Substitutions in a minibinder against collagen VII

The target is a fibronectin type-III domain of the human collagen alpha-1(VII) chain: RVSRLQILNASSDVLRITWVGVTGATAYRLAWGRSEGGPMRHQILPGNTDSAEIRGLEGGVSYSVRVTALVGDREGTPVSIVVTTPPEA

The starting design is a 71-residue minibinder: SWRDLDFSDADFQMIKGFFRRKAKTSPDYREGLPNFEDLLKISKAGLRGLILDFMAEDEELRAFVLKHKAQ

The site on the target comprises strand residues, including R29, R41, H42, I44, R66 and L70, and two loop segments, G38 to M40 and G72 to E75. The binder meets it mainly through helices 2 and 3. All structures and binding outcomes described here are computational estimates, and none has been measured. Each mutant is made from the best design so far, called the reference, and compared with it. Residues belong to the binder unless assigned to the target.

1. The D53→N mutant likely engages the target less well than the starting design. D53, in helix 3, forms salt bridges with target R29 and R66 and a hydrogen bond with target H42. Asparagine has nearly the same shape but no charge, and the mutant cannot be placed reliably on the target, which suggests that the arginine pair needs an anionic partner.

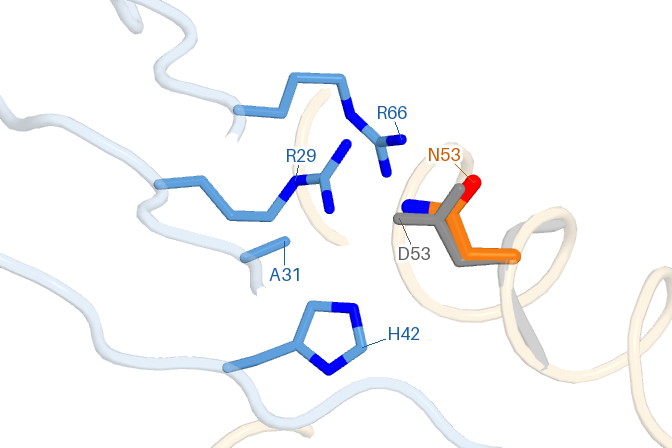
D53→N laid onto the reference pose near target R29, A31, H42 and R66, with the old side chain gray, the new one orange and target residues blue. Throughout, dashed lines are the polar contacts of just the one model drawn; some don't hold up in repeat predictions, and the text doesn't count them.

2. Following E31→D + L39→F + D53→L, predicted affinity decreases. In helix 2, the substitutions shorten the acid that pairs with target R41 and enlarge the side chain resting on target I44, while helix 3 again loses the D53 charge. No dependable binding arrangement emerges. The lost charge may suffice as an explanation, but the three effects cannot be separated.

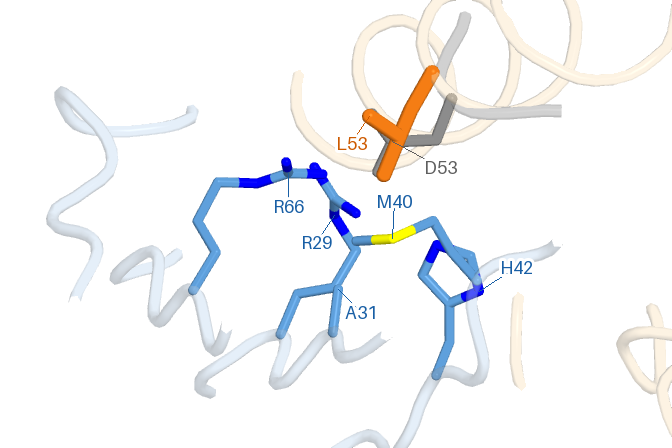
D53→L laid onto the reference pose, with target R29, A31, M40, H42 and R66.

3. D53→A + E57→L is computed to be unfavorable for binding. Alanine cannot form the salt bridges of D53, and leucine lacks the side-chain oxygens with which E57, also in helix 3, can hydrogen-bond to the backbone of target G38. The mutant's placement is uncertain, so these losses are inferred from chemistry.

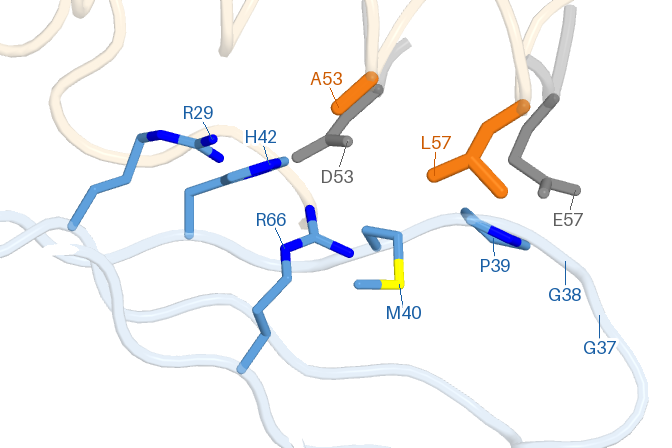
D53→A + E57→L laid onto the reference pose, with target R29, G38, P39, H42 and R66.

4. With N35→Y, the complex is expected to form less readily. N35, in helix 2, hydrogen-bonds to the backbone of target H42 and lies against target I44. A short amide suits an exposed strand backbone, whereas tyrosine carries its polar group much farther out. That mismatch is a plausible cause, although the modelled complex is too uncertain to confirm it.

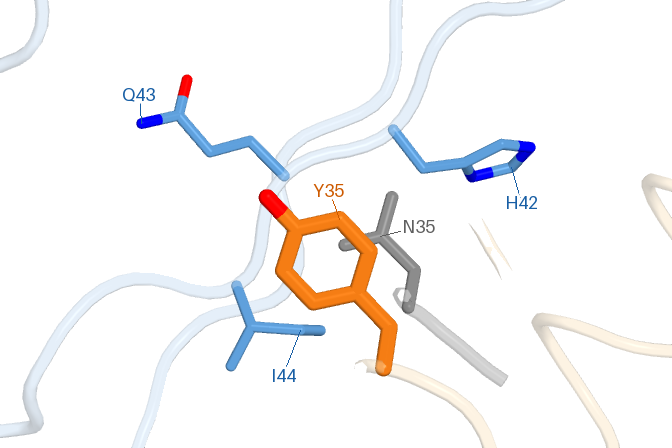
N35→Y beside target H42, Q43 and I44.

5. The D38→I + F54→Y + E57→S mutant's engagement with the target likely intensifies greatly. D38, in helix 2, has no stable partner, while I38 grazes target I44. In helix 3, Y54 retains the contact with target H42, and S57 stays against target G38 without the former hydrogen bond. Replacing an acid near a hydrophobic side chain may help, but these modest changes do not clearly explain so large a gain. All three substitutions pass into the new reference.

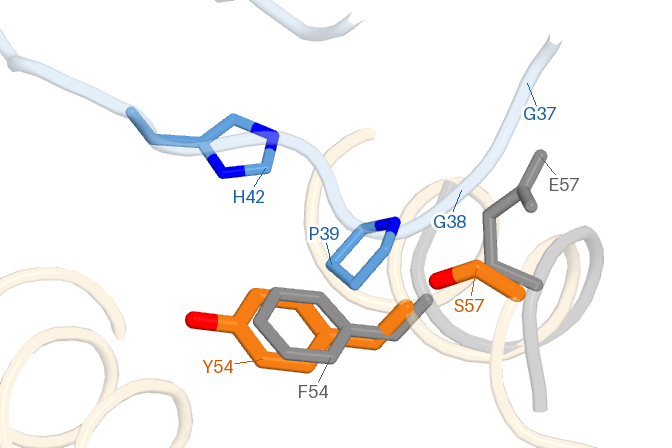
F54→Y + E57→S with target G37, G38, P39 and H42.

6. Following S57→W + E59→P, modelled affinity increases, and both substitutions are kept. Where serine meets only target G38, tryptophan covers target G38 and P39, a glycine-proline surface well suited to a flat ring. Elsewhere, D28 settles against target P39 and I38 against target I44. Position 59, in helix 4, makes no lasting contact before or after, though proline could contribute by stiffening the binder.

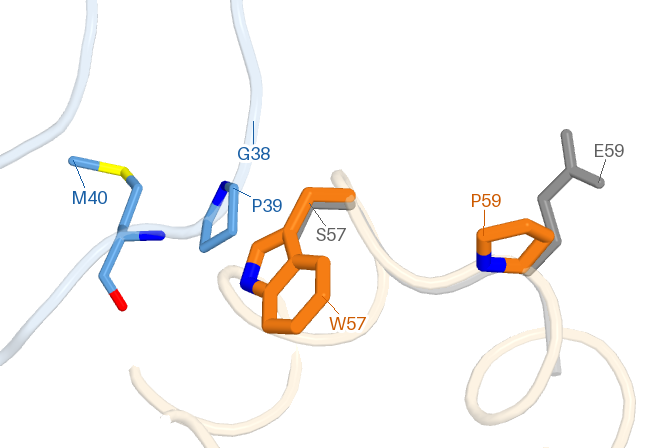
S57→W + E59→P with target G38, P39 and M40.

7. L39→N + G46→K + L50→Y is predicted to be strongly unfavorable. In the reference, L39 lies on target I44, while in helix 3 L50 lies on target H42 and G46 skims target R29, L70 and E75. The mutant has no well-defined docking position. A lost hydrophobic contact, a lysine crowded near an arginine and a bulkier residue at 50 are all possible causes.

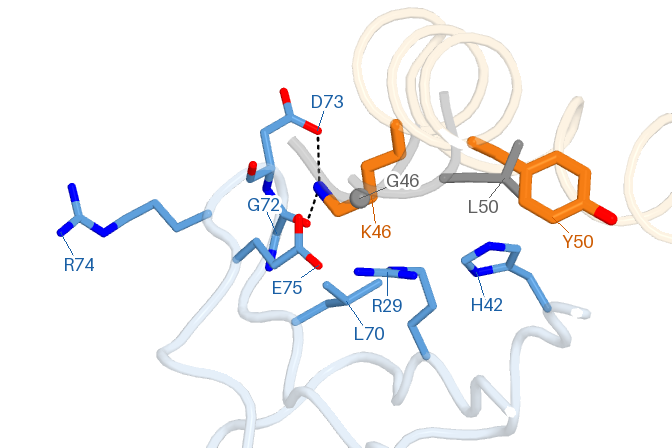
G46→K + L50→Y with target R29, H42, L70 and G72 to E75.

8. If the binder undergoes A45→S, its complex is expected to form less readily. A45, in helix 3, nestles against target R74 and E75. Serine keeps the contact with target R74 and adds hydrogen bonds to the backbone of target D73 and E75. These bonds may fail to repay the cost of stripping water from the hydroxyl and the loop.

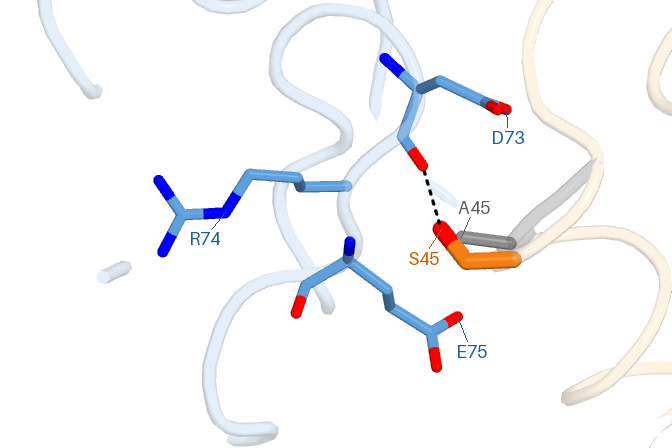
A45→S beside target D73, R74 and E75.

9. The D6→E + D28→L + N35→P mutant's engagement likely fades sharply. Loop position 6 remains outside the interface, and L28, in helix 2, touches target P39 as aspartate does. Proline loses both contacts of N35 and may distort the helix. The interface also rearranges: G32 bonds backbone to backbone with target H42, P34 and I42 meet target I44, and L39 and the loop residue S43 leave target I44 and L70, respectively.

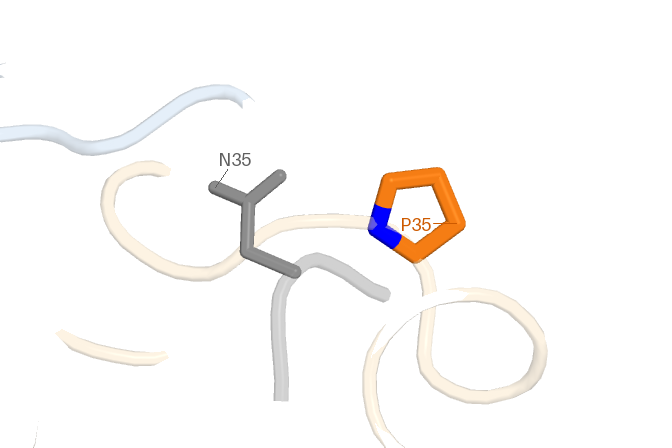
N35→P, with the reference binder laid onto the mutant's pose and no target residue close enough to draw.

10. Following G46→L, predicted affinity decreases steeply. Glycine lets helix 3 pass close to target R29, L70 and E75 with only glancing contact, and with leucine no trustworthy complex is obtained. The likely reason is lack of room, which would also fit the lysine of mutant 7. A residue can matter even when it contributes little contact.

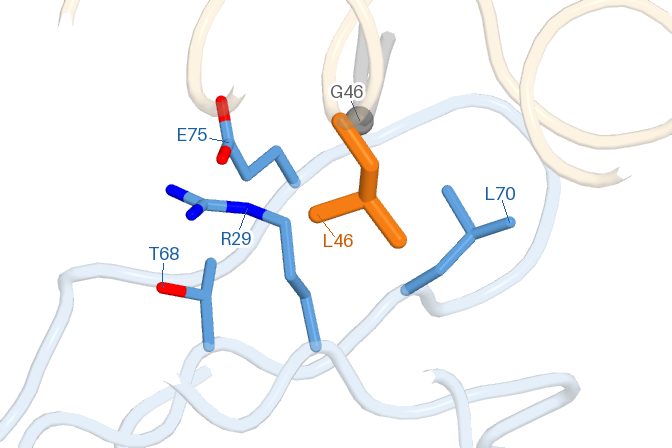
G46→L among target R29, T68, L70 and E75.

11. L50→R + Y54→N is modelled as highly unfavorable. Both original side chains rest against target H42. The substitutions replace that largely nonpolar cover with polar groups and bring a positive charge near target R29 and R66. Either effect could be responsible, and the mutant's orientation on the target is unresolved.

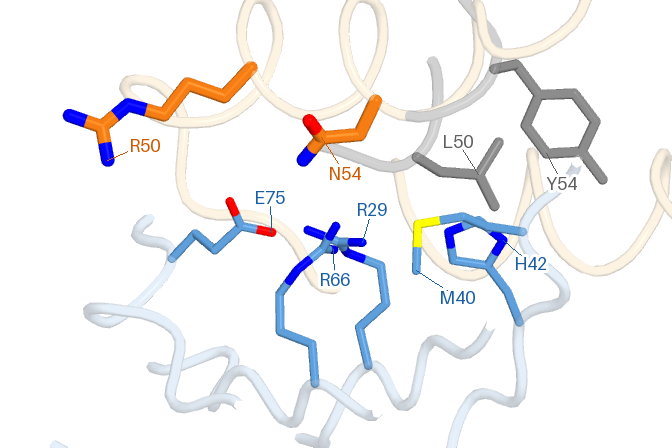
L50→R + Y54→N laid onto the reference pose, with target R29, M40, H42, R66 and E75.

12. With W57→M, the complex is predicted to form far less readily. Methionine retains the contact with target P39 but gives up target G38, and D28 also parts from target P39. Hydrophobic character alone appears insufficient here, perhaps because a flexible chain covers this loop less completely than the indole does.

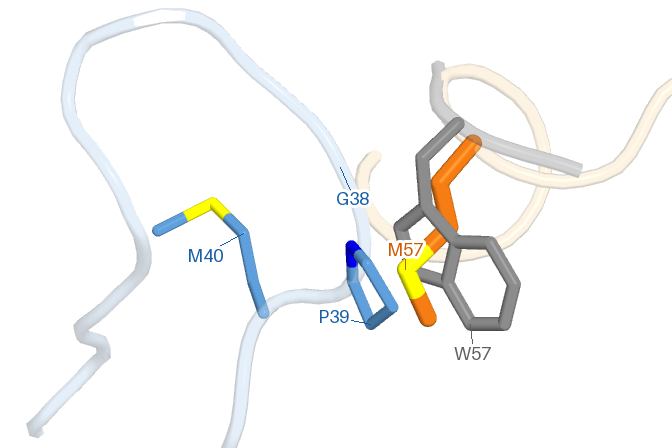
W57→M beside target G38, P39 and M40.

13. The D28→H mutant's engagement with the target likely intensifies, and it becomes the reference. Aspartate touches only target P39, whereas histidine also lies against target R41 and hydrogen-bonds to the backbone of target M40. Elsewhere, D53 gains contact with target M40 and Y54 loses contact with target H42. The benefit plausibly comes from a ring that offers both a packing surface and a hydrogen-bonding nitrogen.

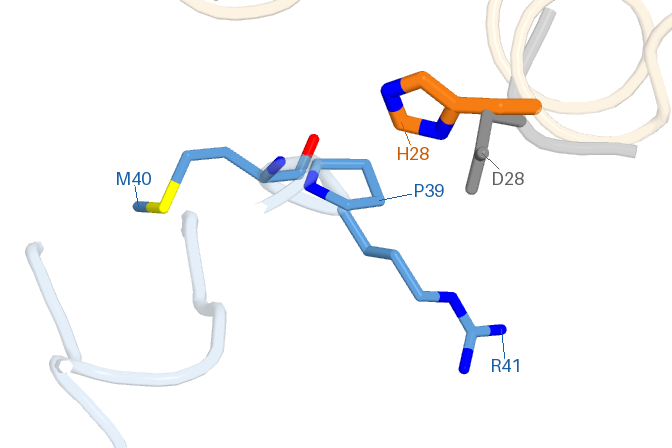
D28→H beside target P39, M40 and R41.

14. Following L50→F + W57→N, computed affinity is roughly maintained, and the reference is unchanged. F50 still meets target H42, and N57 spans both target G38 and P39. H28 loses its hold on target M40 and R41, and D53 its contact with target M40, at no evident net cost. Compared with mutant 12, this hints that position 57 need not be large if it reaches both loop residues, although F50 may be compensating.

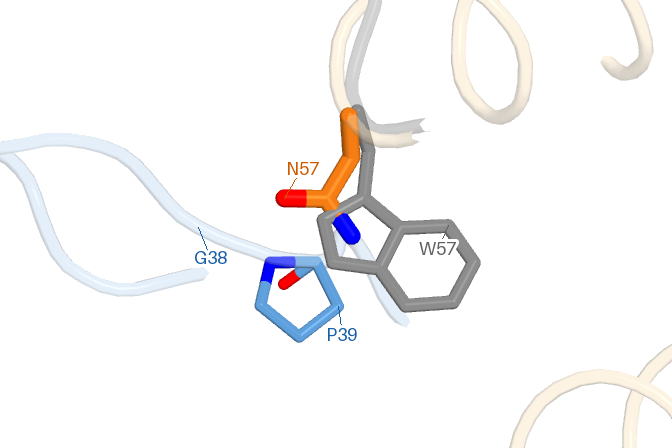
W57→N beside target G38 and P39.

15. H28→N + E31→F + L39→I is predicted to be very unfavorable. N28 keeps only the contact with target P39, F31 exchanges a salt bridge for simple packing against target R41, and I39 remains on target I44. N35 also slips from target I44, and D53 from target M40. The loss of polar links around target M40 and R41 is a reasonable explanation, without singling out one substitution.

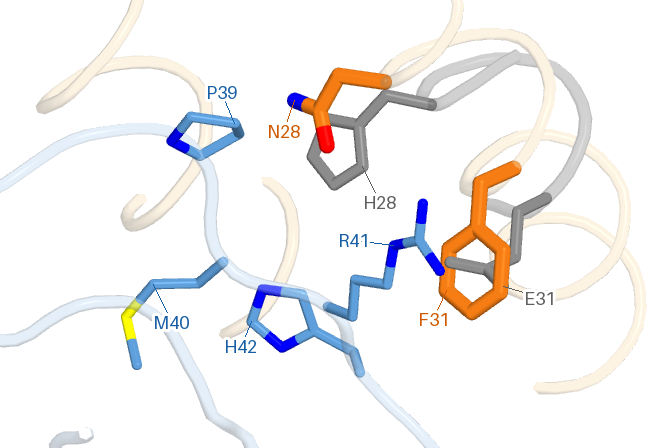
H28→N + E31→F with target P39, M40, R41 and H42.

16. If the binder undergoes I42→M + L50→F + D53→S, its complex is expected to form much less readily. I42, in helix 2, only brushes target A27, I44 and G72, and F50 is tolerated in mutant 14. Suspicion therefore falls on serine, which cannot balance the charges of target R29 and R66, though there is no reliable bound structure to check.

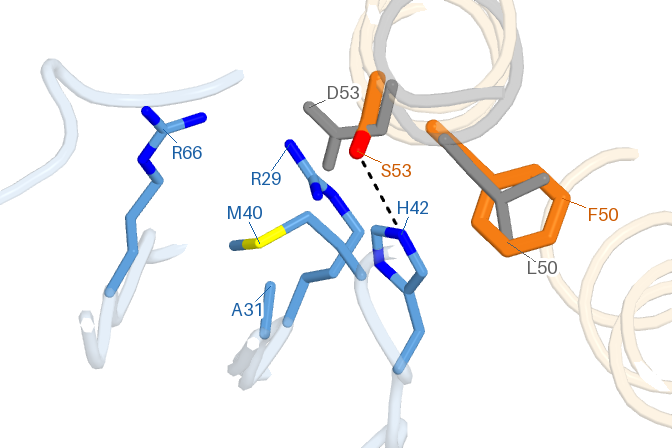
L50→F + D53→S with target R29, A31, M40, H42 and R66.

17. The H28→F + L50→I mutant's engagement likely fades greatly. Phenylalanine preserves the packing against target P39 and R41 but cannot hydrogen-bond to target M40, which also loses contact with D53. I50 keeps target H42 and adds target R29. Since mutant 14 loses the same hydrogen bond without a net penalty, other factors may contribute, such as the poorer fit of a beta-branched residue in helix 3.

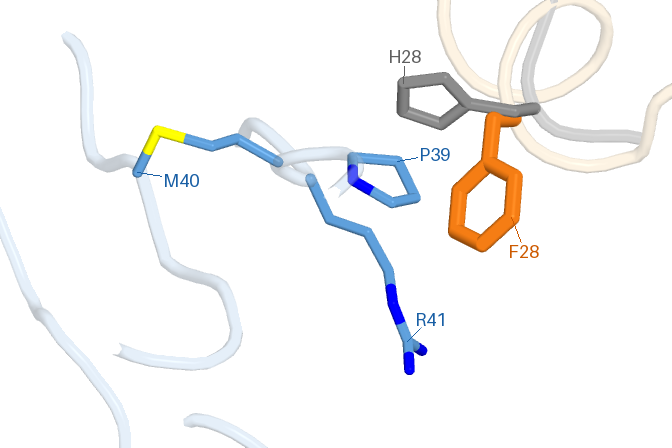
H28→F beside target P39, M40 and R41.

18. Following G49→W + W57→Y, predicted affinity decreases sharply. G49, in helix 3, lies just within reach of target R29 and E75, about a turn from G46. Tyrosine could in principle cover target G38 and P39 as W57 does, so crowding at 49 seems the likelier cause. Neither substitution is tested alone, and the mutant's binding mode remains undetermined.

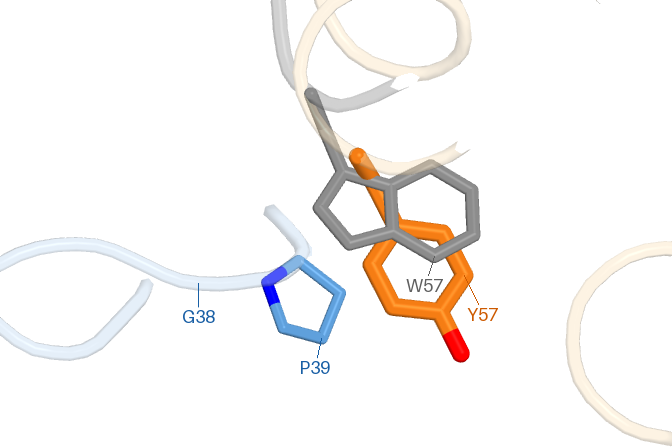
W57→Y beside target G38 and P39.

The best design overall is mutant 13, which differs from the start by D28→H + D38→I + F54→Y + E57→W + E59→P. Its interface is modelled with confidence, and it is predicted to bind far better than the starting design.

Its sequence is: SWRDLDFSDADFQMIKGFFRRKAKTSPHYREGLPNFEILLKISKAGLRGLILDYMAWDPELRAFVLKHKAQ

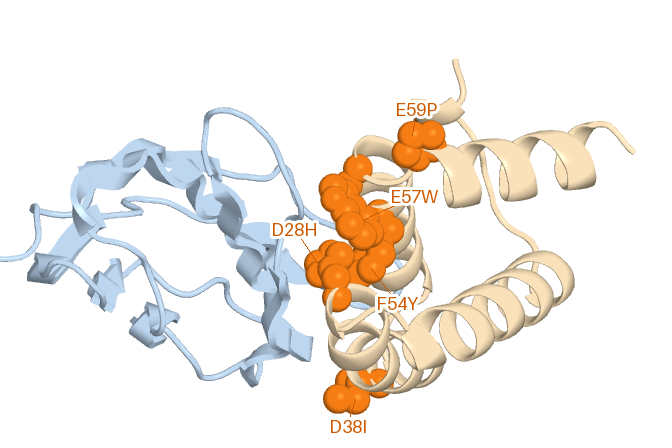
The whole final complex, with the target pale blue, the binder pale orange and the side chains that differ from the start as orange spheres.

Along helix 3, the predictions favor an aspartate at 53 to engage target R29, R66 and H42; every mutant that replaces it fares worse. They favor glycine at 46 and, less certainly, at 49, with alanine rather than serine at 45. Position 50 suits leucine, or possibly phenylalanine, against target H42. Position 57 does best when it covers both target G38 and P39, as tryptophan does.

Along helix 2, the preferred arrangement has histidine at 28 and asparagine at 35 bonding to the target backbone, glutamate at 31 paired with target R41, and leucine at 39 on target I44, with the nearby S43 on target L70. Support for E31 and L39, as for I38, Y54 and P59, comes only from combined substitutions, and S43 is untested. The changes to avoid, on these predictions, are neutralizing D53, adding bulk where helix 3 passes close to the target, uncovering target G38, and putting tyrosine or proline in place of N35.